User: The target is a PadR family transcriptional regulator from a Gemmatimonadota bacterium.

Target sequence: MGKYLLGEFEHLVLLTIIRLGDSAYGVSITNDLTAQTGKEVAQAATYLTLRRLEEKGWITGSAGEATAKRGGRVKRYYRITHAGLARVKESRDTLLSMWSGIGEQLS

Starting minibinder: SLKEILLSLIKRMAEEVGDEEFYEIVKEAAEKGNLDEVEKEASKIIKENDDNEAAQEIYVDIIEVIEKLR

Advisor: The structures and binding effects that follow, however plausible, are computed rather than measured.

User: The binder's Asp50 lies against target Tyr25 and Val27 and forms a salt bridge with Lys75. Its Tyr59 touches target Tyr47 and hydrogen-bonds to the Ala44 backbone. Is Asp50→Thr with Tyr59→Met better, worse or the same for binding?

Advisor: Predicted to be far worse, so the starting design remains the parent. No reliable binding arrangement emerges. Removing both a charge and a hydrogen-bonding ring may loosen two anchors, though their effects can't be separated.

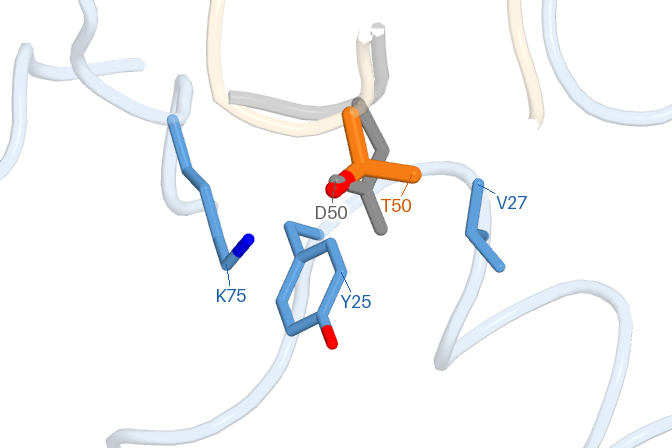
Asp50→Thr is overlaid on the parent's pose, with the old side chain gray, the new one orange, and target Tyr25, Val27 and Lys75 blue. Only one of the repeated predictions is pictured each time, with dashes for its possible hydrogen bonds; some don't hold up in repeat predictions, and the text doesn't count them.

User: Binder Glu57 and Glu64 both pair with target Arg51, and Glu64 also touches Leu48. What would you expect from Glu57→Ala plus Glu64→Asp?

Advisor: Expect much weaker binding; the parent stays. Ala57 has no stable contact, and Asp64 only grazes target Leu48 and Arg51. Removing one acid and shortening another probably leaves the arginine poorly held.

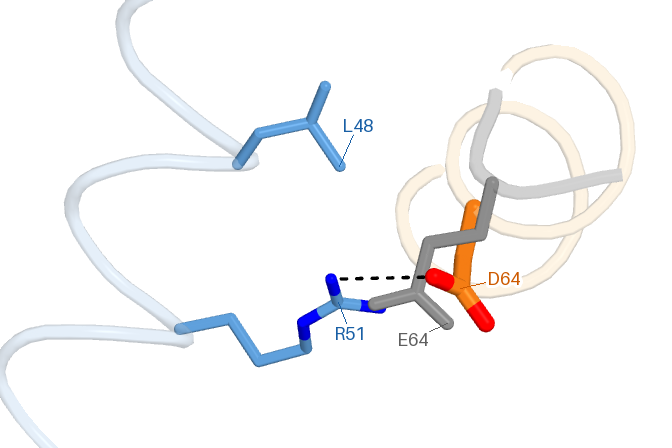
Glu64→Asp is shown beside target Leu48 and Arg51.

User: On the binder's fourth helix, Val60 rests on target Tyr47 and Arg51, and Asp61 pairs with that arginine. Should Val60→Phe with Asp61→Glu count as a gain of binding?

Advisor: No, it is a large predicted loss, and neither change is kept. Phe60 touches the same residues, but Glu61 makes no lasting contact. Some packing appears elsewhere, while hydrogen bonds to target Gln43 and Tyr78 disappear. The bulky ring may shift the helix, or the longer acid may be misplaced for Arg51.

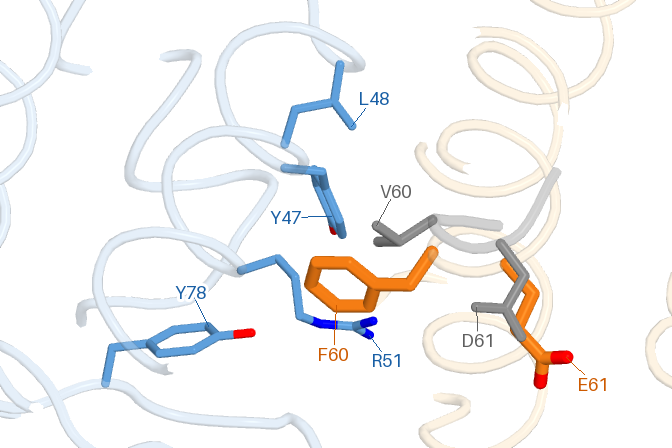
Val60→Phe and Asp61→Glu appear with target Tyr47, Leu48, Arg51 and Tyr78.

User: Binder Glu53 forms a salt bridge with target Arg76 and a backbone hydrogen bond with Val74. How does Glu53→Lys compare with the parent when combined with Val60→Glu, at the position over target Tyr47 and Arg51?

Advisor: It is computed to be far worse and is dropped. The binder can't be placed with confidence. Plausibly, lysine repels target Arg76, while glutamate puts a charge where nonpolar packing is needed.

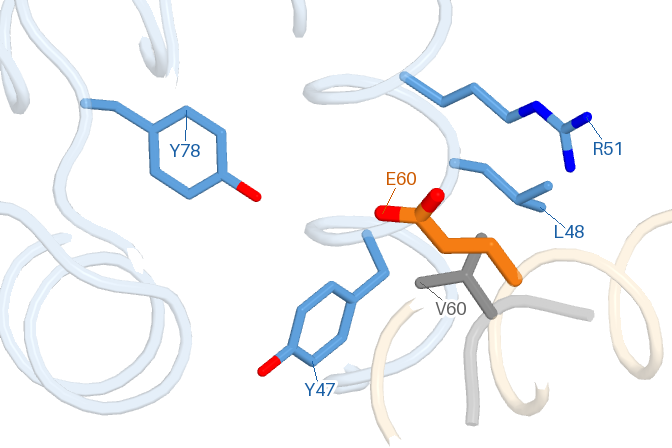
Val60→Glu is shown among target Tyr47, Leu48, Arg51 and Tyr78.

User: Asp51, in a binder loop, bonds backbone to backbone with target Val74. What should happen with Asp51→Tyr?

Advisor: Expect binding to fall sharply, so the parent stands. Tyr51 lies against target Arg73 and Val74, but binder positions 51 and 53 both lose their backbone bonds to Val74. The ring probably pulls the loop out of alignment, at a cost its packing can't repay.

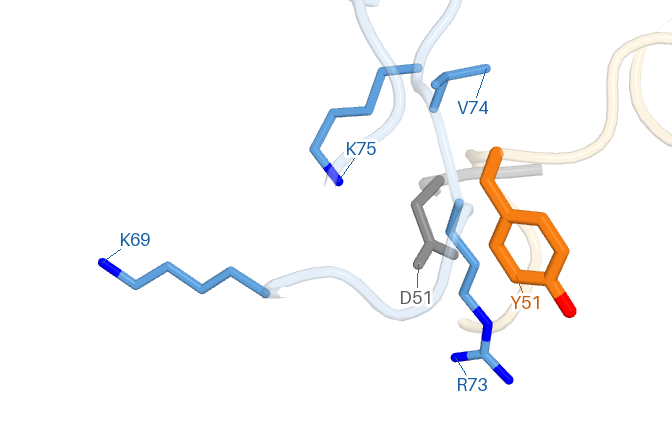
Asp51→Tyr appears near target Arg73, Val74 and Lys75.

User: Ser43, on the binder's third helix, hydrogen-bonds to target Gln43. Is Ser43→Asn a gain-of-binding change?

Advisor: No, it is predicted to be neutral, and serine stays. A backbone hydrogen bond with target Gln43 survives while the side-chain bond goes, which suggests the latter contributes little.

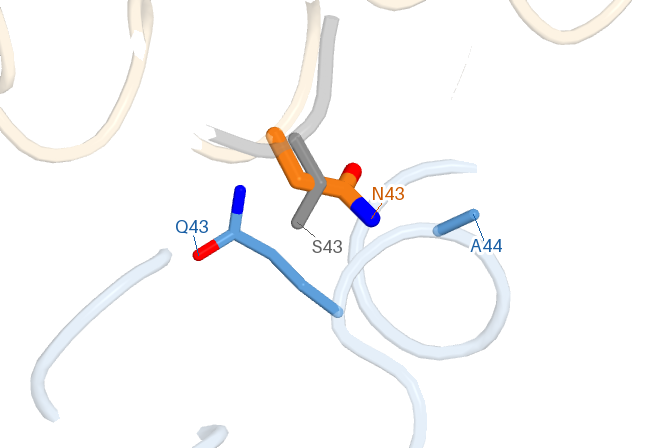
Ser43→Asn is shown with target Gln43 and Ala44.

User: Binder Ile46 only brushes target Gln43 and Tyr47, while Glu64 meets target Leu48 and Arg51. Is Ile46→Gly with Glu64→Ala better, worse or the same?

Advisor: Much worse in the prediction, so both are discarded. There is no trustworthy model of the complex. Alanine can't form the salt bridge, and glycine may destabilize the third helix; either could be responsible.

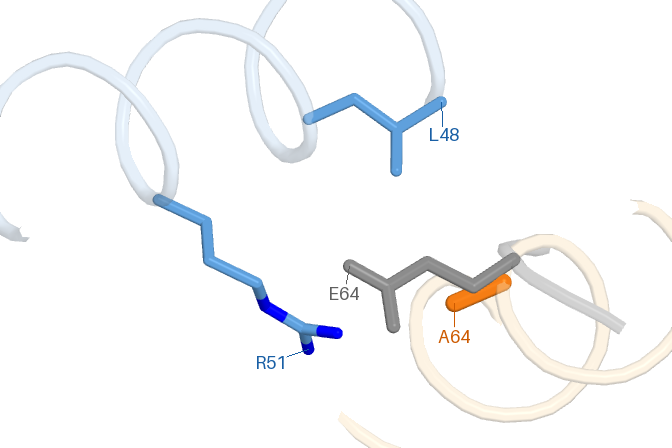
Glu64→Ala appears opposite target Leu48 and Arg51.

User: Ile63, on the binder's fourth helix, sits against target Ala44 and Leu48. What would you expect from Ile63→Leu?

Advisor: Expect stronger binding, probably, and this design becomes the parent. Leu63 touches the same pair, and binder Glu39 now reaches target Ala44, although some other contacts with Gln43 and Ala44 are lost. The contacts don't clearly explain the gain. Leucine branches farther from the backbone and favors helices, so it may settle more easily on this nonpolar patch.

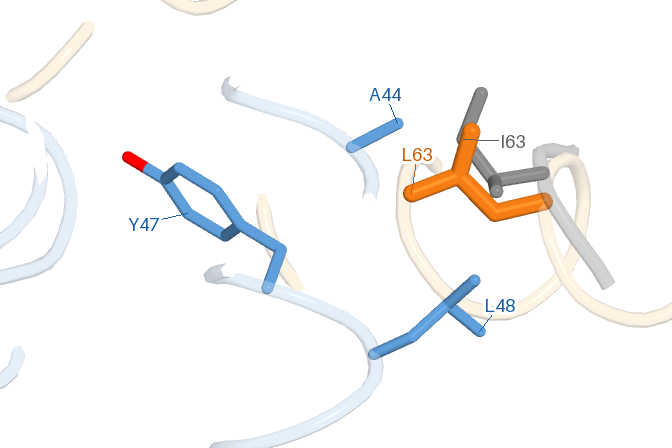
Ile63→Leu is shown against target Ala44, Tyr47 and Leu48.

User: Glu16, on the binder's first helix, scarcely reaches target Arg73. Does Glu16→Asp gain binding?

Advisor: No, modelled binding is about level, and the change isn't adopted. Asp16 is just as marginal a neighbor of that arginine, so the acid's length seems unimportant here.

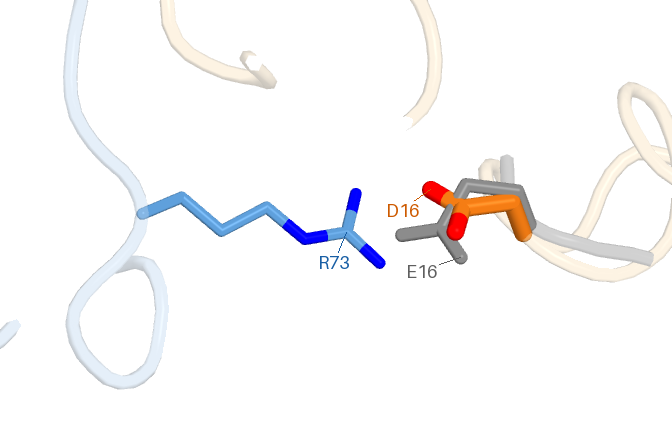
Glu16→Asp appears with target Arg73.

User: Binder Glu57 holds target Arg51 through a salt bridge and a backbone hydrogen bond. Is Glu57→Tyr better than the parent, worse or the same?

Advisor: Far worse, by prediction, so glutamate remains. No dependable bound structure is available to explain why. A large neutral ring may fit badly beside the arginine, besides removing a complementary charge.

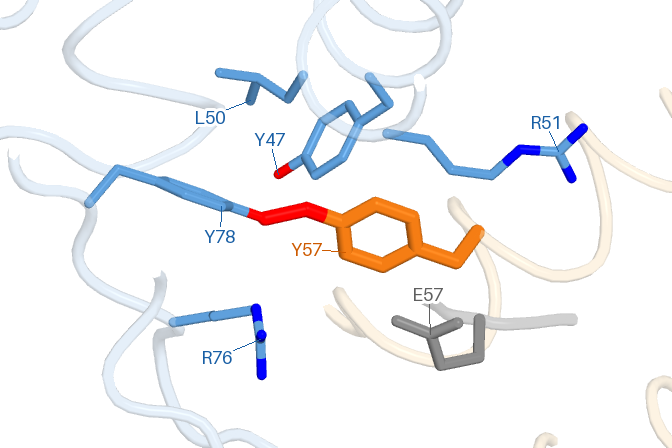
Glu57→Tyr is shown amid target Tyr47, Arg51, Arg76 and Tyr78.

User: In this parent, binder Asp50 touches target Val27 and pairs with Lys75, while binder Asp61 pairs with target Arg51. What would Asp50→Pro with Asp61→Asn do?

Advisor: Expect a steep drop in binding; the parent is unchanged. Pro50 makes only glancing contact, although binder Asp51 picks up target Lys75. Asn61 hydrogen-bonds to target Arg51, which loses its backbone bond with binder Glu57. Neutralizing two acids probably hurts on this basic surface, and proline may also distort the loop.

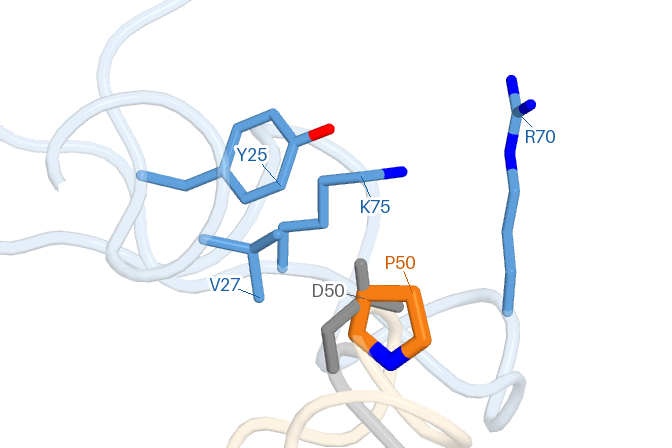
Asp50→Pro appears near target Tyr25, Val27 and Lys75.

User: Binder Ile46 now rests on target Tyr47, and binder Glu53 still bonds to target Val74 and Arg76. Should Ile46→Leu with Glu53→Ile be considered a gain?

Advisor: Yes, it is predicted to gain binding and becomes the parent. Leu46 stays on Tyr47. Ile53 gives up the salt bridge and backbone bond but nestles against target Ala63, Val74, Lys75 and Arg76. Binder Lys47 also reaches target Val27, and binder Asp51 adds a backbone bond with target Arg73. Broader nonpolar packing may outweigh the lost bonds, but neither change is tested alone.

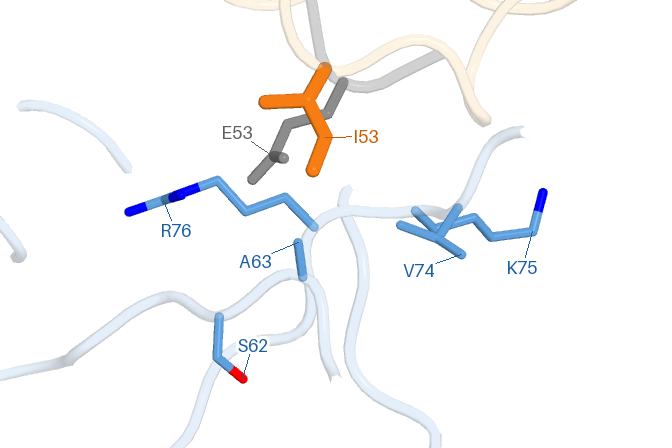
Glu53→Ile is shown with target Ala63, Val74, Lys75 and Arg76.

User: Binder Gln56 lies on target Tyr47 and hydrogen-bonds to Tyr78. Is Gln56→Glu better, worse or the same?

Advisor: About the same in predicted binding, so glutamine stays. The similarly shaped Glu56 keeps both contacts. Some contacts with target Arg73 go, as does the salt bridge from binder Glu57 to target Arg51, suggesting that this bridge is dispensable or that the new acid compensates.

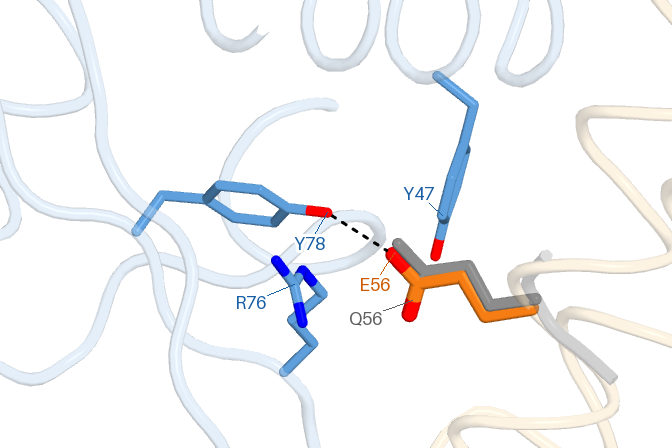
Gln56→Glu appears beside target Tyr47, Arg76 and Tyr78.

User: On the binder's third helix, Leu46 contacts target Tyr47, and Asn49 skims target Arg73. What do you expect from Leu46→Thr plus Asn49→Gly?

Advisor: Expect far weaker binding, and neither is carried forward. Thr46 still touches Tyr47 and hydrogen-bonds to target Gln43, while Gly49 makes a backbone bond with target Lys75. However, the parent's recently gained contacts with target Val27 and Arg73 vanish. Both replacements are poorer helix formers, which may outweigh the added bonds.

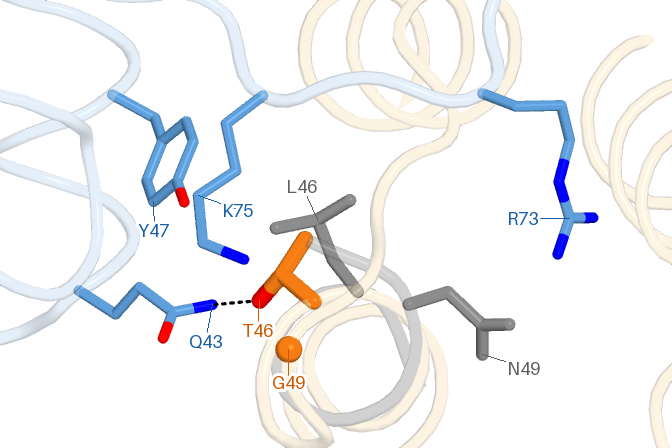
Leu46→Thr and Asn49→Gly are shown with target Gln43, Tyr47, Arg73 and Lys75.

User: Glu67, near the binder's C-terminus, forms a salt bridge with target Arg52. Is Glu67→Tyr a gain of binding?

Advisor: No, computed binding falls heavily, and the parent is retained. Tyr67 finds no consistent partner, and the same contacts with target Val27 and Arg73 are lost. The charge pair probably secures this end of the helix.

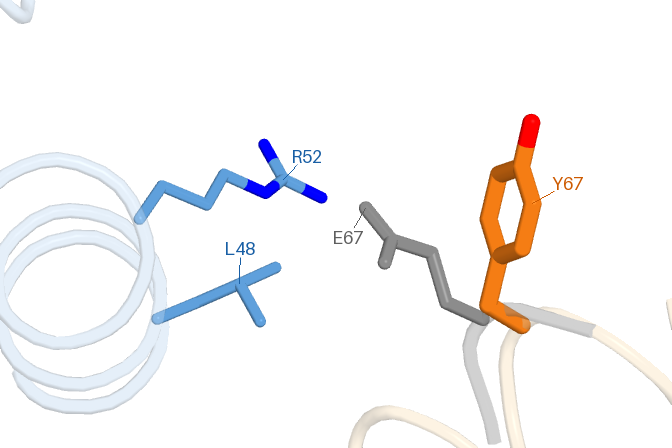
Glu67→Tyr appears near target Leu48 and Arg52.

User: Binder Asn52 leans on target Arg73, and binder Gln56 meets target Tyr47 and Tyr78. How does Asn52→His with Gln56→Glu compare with the parent?

Advisor: It is predicted to bind about equally and isn't adopted. Both new residues keep those contacts. As with Gln56→Glu alone, binder Asp51 loses its backbone bond with target Arg73, and binder Glu57 loses its salt bridge. Histidine appears tolerated without adding anything.

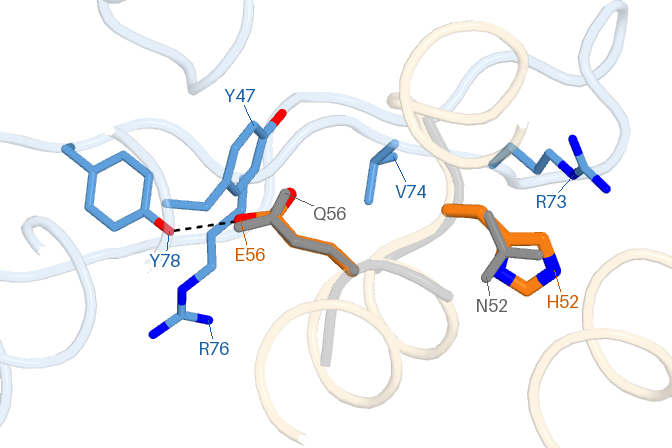
Asn52→His and Gln56→Glu are shown with target Tyr47, Arg73, Val74 and Tyr78.

User: Which design is best overall?

Advisor: The one carrying Ile46→Leu, Glu53→Ile and Ile63→Leu. It is predicted to bind far better than the start, with a confidently modelled interface.

Its sequence: SLKEILLSLIKRMAEEVGDEEFYEIVKEAAEKGNLDEVEKEASKILKENDDNIAAQEIYVDILEVIEKLR

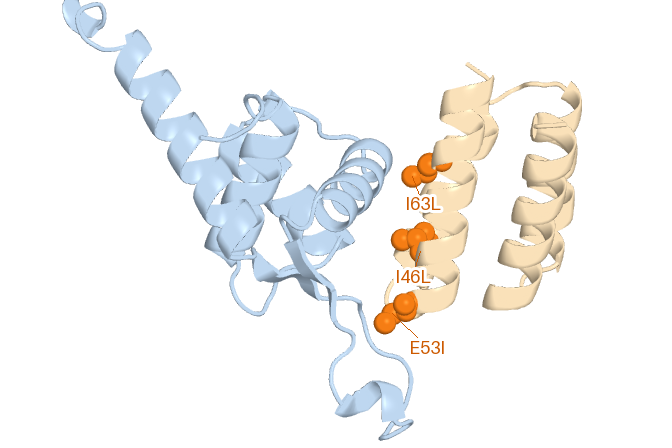
The final complex has the target in pale blue and the binder in pale orange, with side chains that differ from the start as orange spheres.

User: What does this target want from a binder?

Advisor: The predictions favor aliphatic packing bordered by acids. Binder Leu63 covers target Ala44 and Leu48, binder Val60 and Leu46 meet target Tyr47, and binder Ile53 lies along the target loop from Val74 to Arg76. Tyr59 adds a ring against target Tyr47, and binder position 56 accepts glutamine or glutamate to bond with target Tyr78.

They also favor acids at binder positions 57, 61 and 64 around target Arg51, at 67 for Arg52, and at 50 for Lys75, with Asp51 keeping the binder loop's backbone paired to target Val74. Binder positions 16, 43 and 52 tolerate the mild changes tried.

They disfavor tyrosine at binder positions 51, 57 and 67. With less certainty, because the changes come in pairs, they also argue against bulk or charge at 60, resizing or neutralizing the acids at 50, 61 and 64, and putting poor helix formers in the third helix.